Let's begin with a glutamate. It sat on a strand of our target, an intracellular proteinase inhibitor BsuPI domain-containing protein, just where two loops of a nanobody came together.

Here is the target: MALEGTLDATVSTDGIDDSVTFEFTVTNTDSSAAELQFPDAAKAEFVVEDEGREVWRFSDGRMFAQVVSSERLAPDESATYEAEWSDPQPGEFTVAAELRAREMTCEARMSVTVPE

And here is the starting nanobody, 125 residues long: QVQLVESGGGLVQAGGSLRLSCAASGSIFRFGAMGWYRQAPGKQRELVAAITSRGRTNYADSVKGRFTISRGNAKNTVYLQMNSLSVEDTAVYYCAAAALAYFGGGFDERDYDYWGQGTQVTVSS

Every structure and binding outcome here was computed, and none was checked by experiment. I number residues sequentially along each chain, without an antibody scheme.

That glutamate was the target's E82. The binder's CDR3 ran alongside its strand, pairing backbone to backbone with E82 and T80, and also reached a target loop running from R62 to V67. Arginines from CDR1 and CDR2 met an acidic patch made of the target's D17, E23, E82 and E84. Each step edited the best design so far, which I'll call the baseline.

The first step was A101S, in the binder's CDR3, and for this variant the predicted strength of binding shrank. The alanine had rested against the target's E82, with their backbones hydrogen-bonded. Serine adds a hydroxyl that needs room and a partner, and perhaps it found neither. The variant could not be placed reliably, so that remained an inference, and the alanine stayed.

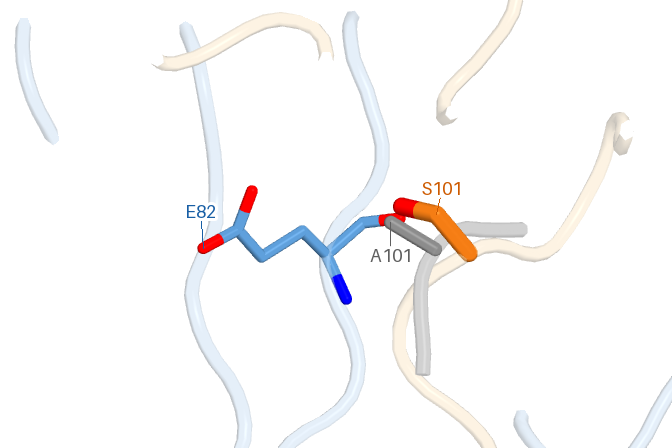
A101S laid onto the earlier design's pose beside E82, with the old side chain gray, the new one orange and the target's residue blue. The close-ups each come from a single predicted structure, whose polar contacts are dashed; only those that persist from model to model count as bonds in the text.

With D111W engineered into CDR3, the target was predicted to find the binder a looser partner. The aspartate had formed a salt bridge with the target's K43. Tryptophan is large and uncharged, so it could not supply that pairing. No dependable structure emerged to separate lost charge from added bulk, and the edit was dropped.

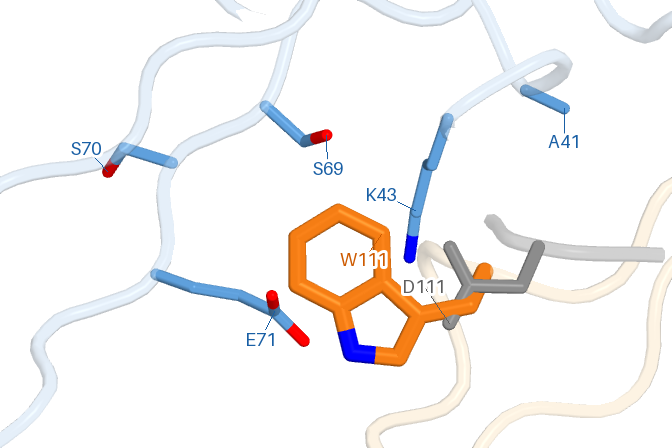
D111W with the target's A41, K43, S69, S70 and E71.

Next came R56L in CDR2 together with F103T in CDR3, and the takeaway was that predicted binding deteriorated. The arginine had made salt bridges with the target's E23 and E82, while the phenylalanine had lain against T80 and E82, its backbone bonded to that of T80. The pair thus removed a complementary charge and a broad nonpolar surface. With the variant's placement uncertain, either loss could have been responsible, and neither edit was kept.

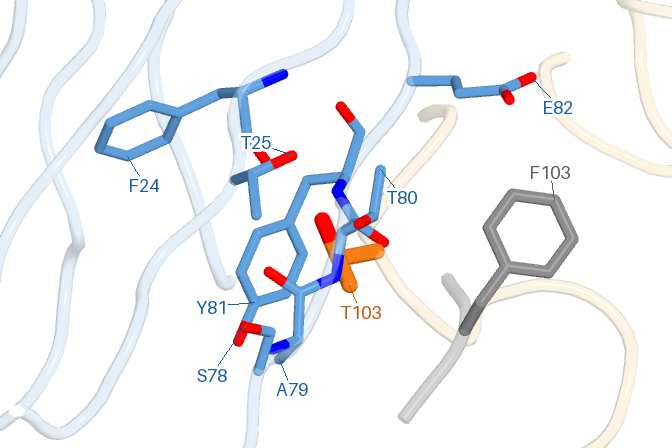
F103T laid onto the earlier design's pose, with the target's F24, T25 and S78 through E82.

In the T52G variant, the modelled bond with the target was weaker than in the baseline. This CDR2 threonine had only grazed the target's E82, and the variant had no trustworthy pose, so contacts explained little. Glycine makes a backbone more flexible, which may have unsettled the loop. The starting design remained the baseline.

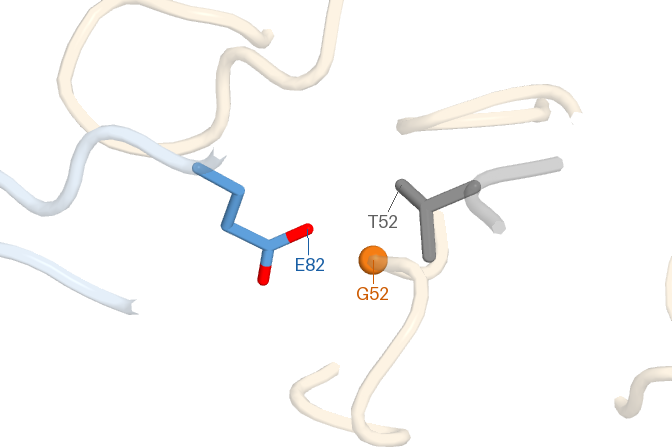
T52G next to the target's E82.

Engineered into the baseline, F103L tightened predicted binding. Leucine preserved this CDR3 position's backbone hydrogen bond to the target's T80 and still leaned on that residue, although in this model it gave up the phenylalanine's contact with E82. No new contact accounted for the gain. My reading is that a smaller, still hydrophobic side chain sat more comfortably against the strand. F103L was carried forward.

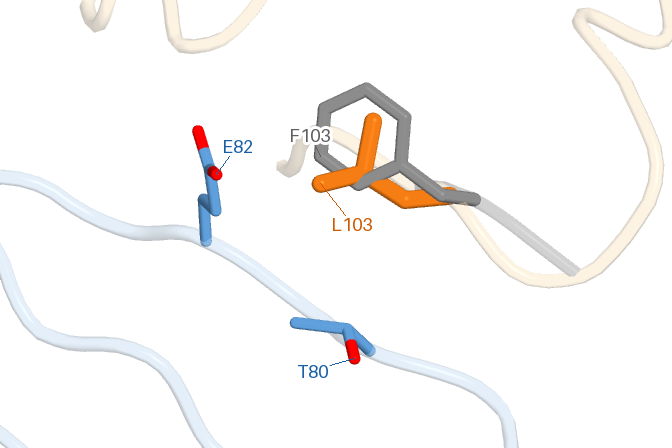
F103L with the target's T80 and E82.

Next door, Y102G rendered the binder far less potent at binding, according to the prediction. The tyrosine had hydrogen-bonded to the target's E71 and nestled against both E71 and Y81. Glycine has neither a ring to cover that surface nor a hydroxyl to offer the acid, and it may also have loosened the paired stretch of CDR3. The variant found no convincing position on the target, and the tyrosine stayed.

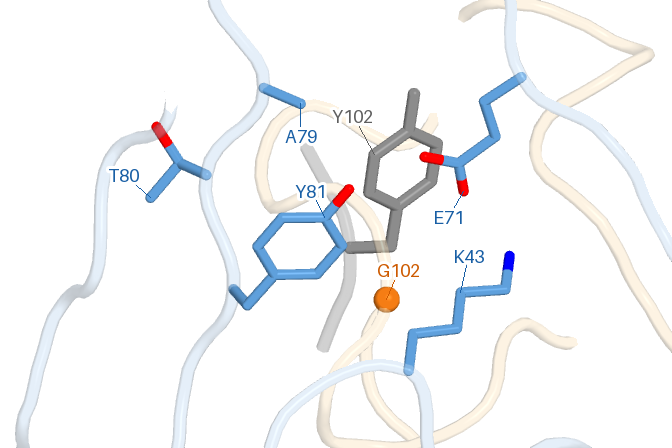
Y102G among the target's K43, E71, A79, T80 and Y81.

For the D113Y variant, near the end of CDR3, the computed strength of binding grew. The aspartate had touched the target's M63 and F64 and hydrogen-bonded to the backbone of A65. Tyrosine surrendered that bond but lay across M63, F64 and A65 alike. Methionine, phenylalanine and alanine make a greasy surface, which plausibly suited an aromatic ring better than a charge that prefers water. D113Y joined F103L in the baseline.

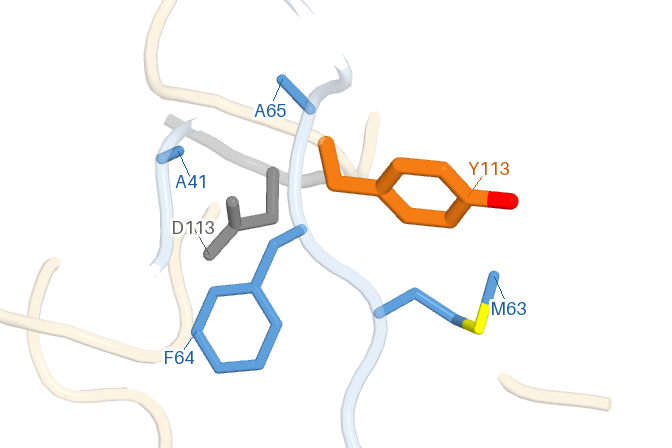
D113Y with the target's A41, M63, F64 and A65.

When Y113R was built in at the same position, the target was expected to find the binder a far looser partner. Out went the ring that had covered the target's M63, F64 and A65, and in came a long, flexible, positive side chain. The resulting complex was too uncertain to read, but the outcome fitted the idea that this nonpolar loop disfavored a charge of either sign. The baseline kept its tyrosine.

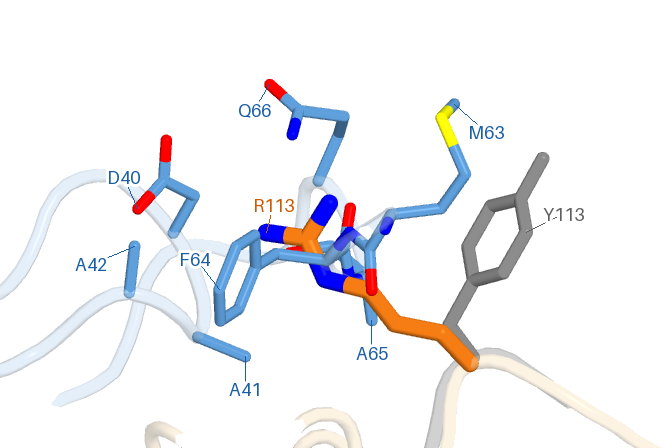
Y113R laid onto the earlier design's pose, with the target's D40 through A42 and M63 through Q66.

The takeaway for G104V with Y112I, both in CDR3, was that computed binding deteriorated sharply. The glycine had merely brushed the target's S78, and the tyrosine its A65, so lost contacts hardly explained it, and the variant gave no reliable structure. Valine and isoleucine both branch close to the backbone and restrict its shape, so either might have distorted the loop. Both edits were discarded.

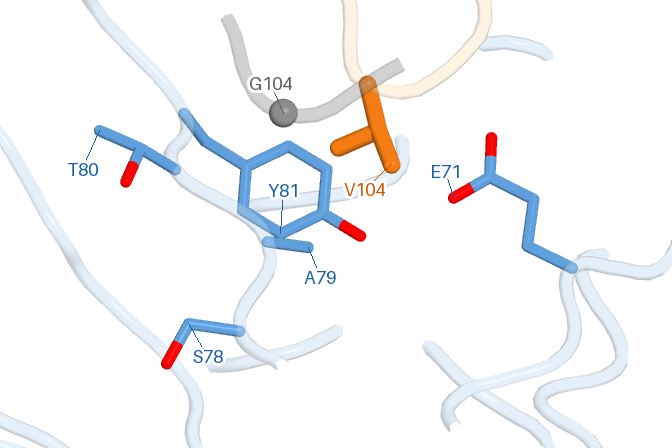
G104V laid onto the earlier design's pose, near the target's E71 and S78 through Y81.

In the variant combining F29N in CDR1 with L103S in CDR3, the predicted bond with the target was much weaker than in the baseline. Asparagine still touched the target's R62, as phenylalanine had. Serine retained the backbone hydrogen bond to T80 but lost the packing that leucine, in this baseline, made against T80 and E82. That suggested backbone pairing alone was not enough, although losing an aromatic ring beside an arginine could also have mattered. Neither edit went forward.

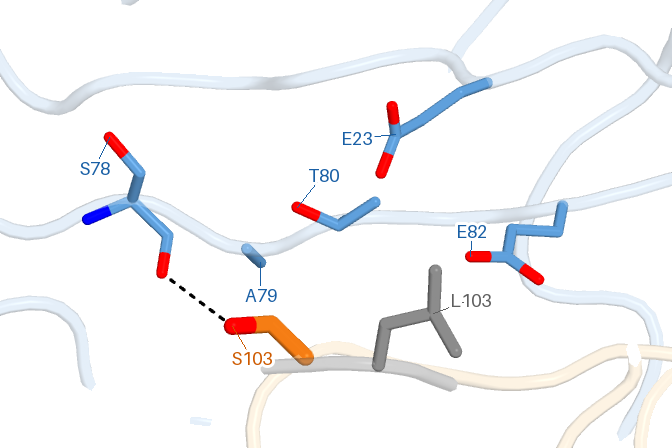
L103S with the target's E23, S78, A79, T80 and E82.

Introduced alone into the baseline, Y112A loosened modelled binding. Tyrosine and alanine each made only glancing contact with the target's A65, and the binder's R56 even picked up a salt bridge with E82, so the contacts did not explain the decline. Perhaps the ring supported CDR3 from within, which would also fit the earlier pair containing Y112I. The tyrosine was retained.

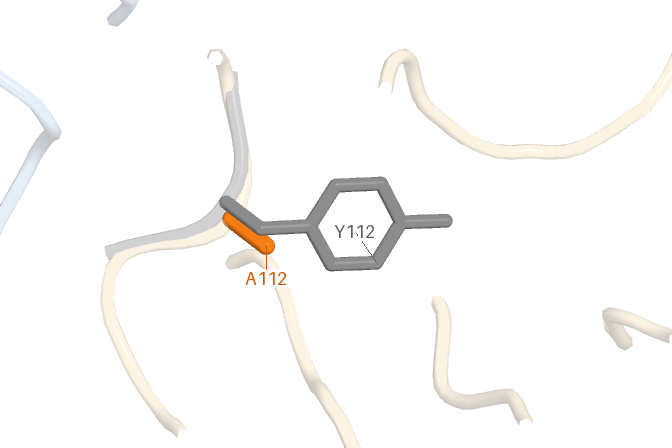
Y112A, with no target residue near enough to be drawn.

Together, Y102K and Y113R left the binder far less potent in predicted binding than the baseline. The binder's Y102 had hydrogen-bonded to the target's E71 and rested on E71, A79 and Y81, while its Y113 had covered the nonpolar loop. You might imagine lysine pairing with E71, but there was no credible pose to show it. Because Y113R had been very damaging alone, this step said little about the lysine, and the baseline stood.

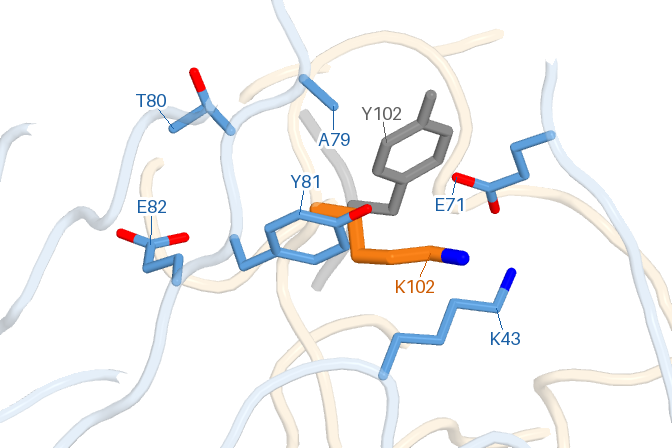
Y102K laid onto the earlier design's pose, with the target's K43, E71 and A79 through E82.

For the variant with S53L and R54L, neighbors in CDR2, the predicted strength of binding grew. The serine had hydrogen-bonded to the target's E82. The arginine had hydrogen-bonded to T10, formed salt bridges with E23 and E82, and stretched across T21, E23 and E82. Leucine at 54 lost those polar links but kept the packing, and leucine at 53 spread over T21, E82, A83 and E84.

Now notice what happened to our glutamate. Both leucines hydrogen-bonded to it through their backbones, while the binder's T52 gained a hydrogen bond to it and R56 a salt bridge. It seems the loop covered more of the strands while still giving E82 polar partners. The credit belonged to the pair, and both edits were carried forward.

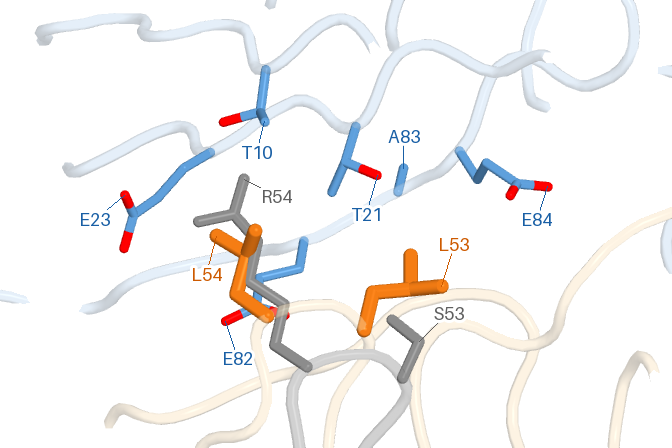
S53L and R54L with the target's T10, T21, E23, E82, A83 and E84.

With Y114W engineered into CDR3, the target was predicted to find the binder an essentially unchanged partner. Tryptophan stayed against the target's M63 but lost the tyrosine's hydrogen bond to that residue's backbone. Elsewhere, the binder's D111 gained contact with A41, and its Y113 slipped off A65. These shifts may have roughly cancelled, and the baseline kept Y114.

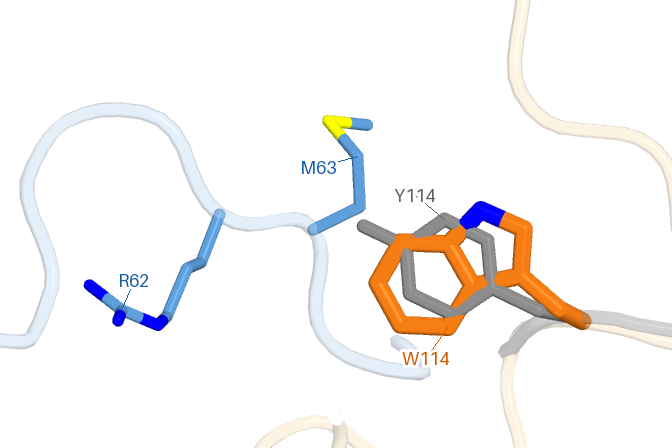
Y114W beside the target's R62 and M63.

The takeaway for Y113D, which restored the starting residue, was that predicted binding deteriorated greatly. Aspartate recovered its hydrogen bond to the backbone of the target's A65 and still touched M63 and F64, but no longer packed against A65. A new contact between the binder's L100 and the target's F46 evidently did not compensate. The preference for a ring here appeared to hold with the altered CDR2 as well, and the edit was dropped.

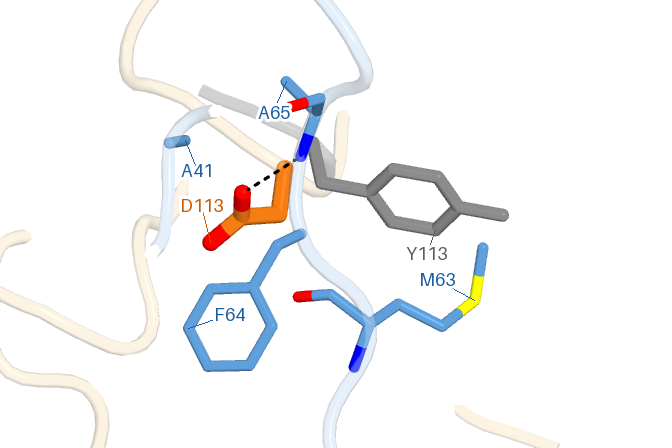
Y113D with the target's A41, M63, F64 and A65.

The best design of the series therefore carried S53L, R54L, F103L and D113Y. Its predicted binding was far better than that of the start, and its interface was modelled with confidence.

Here is its sequence: QVQLVESGGGLVQAGGSLRLSCAASGSIFRFGAMGWYRQAPGKQRELVAAITLLGRTNYADSVKGRFTISRGNAKNTVYLQMNSLSVEDTAVYYCAAAALAYLGGGFDERDYYYWGQGTQVTVSS

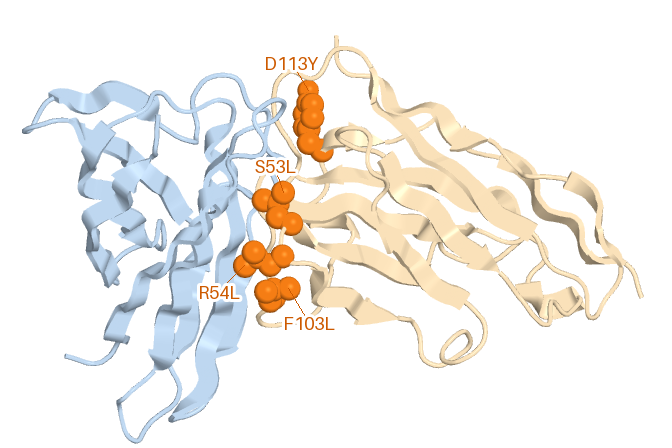
The whole final complex, with the target pale blue, the binder pale orange and the side chains that differ from the start as orange spheres.

So what did this target want from a binder? Along its T80 to E82 strand, the predictions favored CDR3 backbone pairing supported by well-fitted side chains: a small alanine at binder position 101, a tyrosine at 102 reaching the target's E71 and Y81, and leucine over phenylalanine at 103. On the target's M63 to A65 loop they favored aromatic rings, with tyrosine at binder position 113 and either tyrosine or tryptophan at 114.

Around E82, they favored a pair of leucines at binder positions 53 and 54, with T52 and R56 as polar partners, so even an acidic patch had room for hydrophobic cover. They also preferred aspartate to tryptophan at 111, opposite the target's K43. The binder's R30 and L100 sat well within the interface but were never varied.

The things to avoid, by these predictions, were a charge at 113, glycine at 52 or 102, serine at 101 and, less certainly, small polar residues at 103. They also warned against trimming a residue like the binder's Y112 just because it scarcely met the target.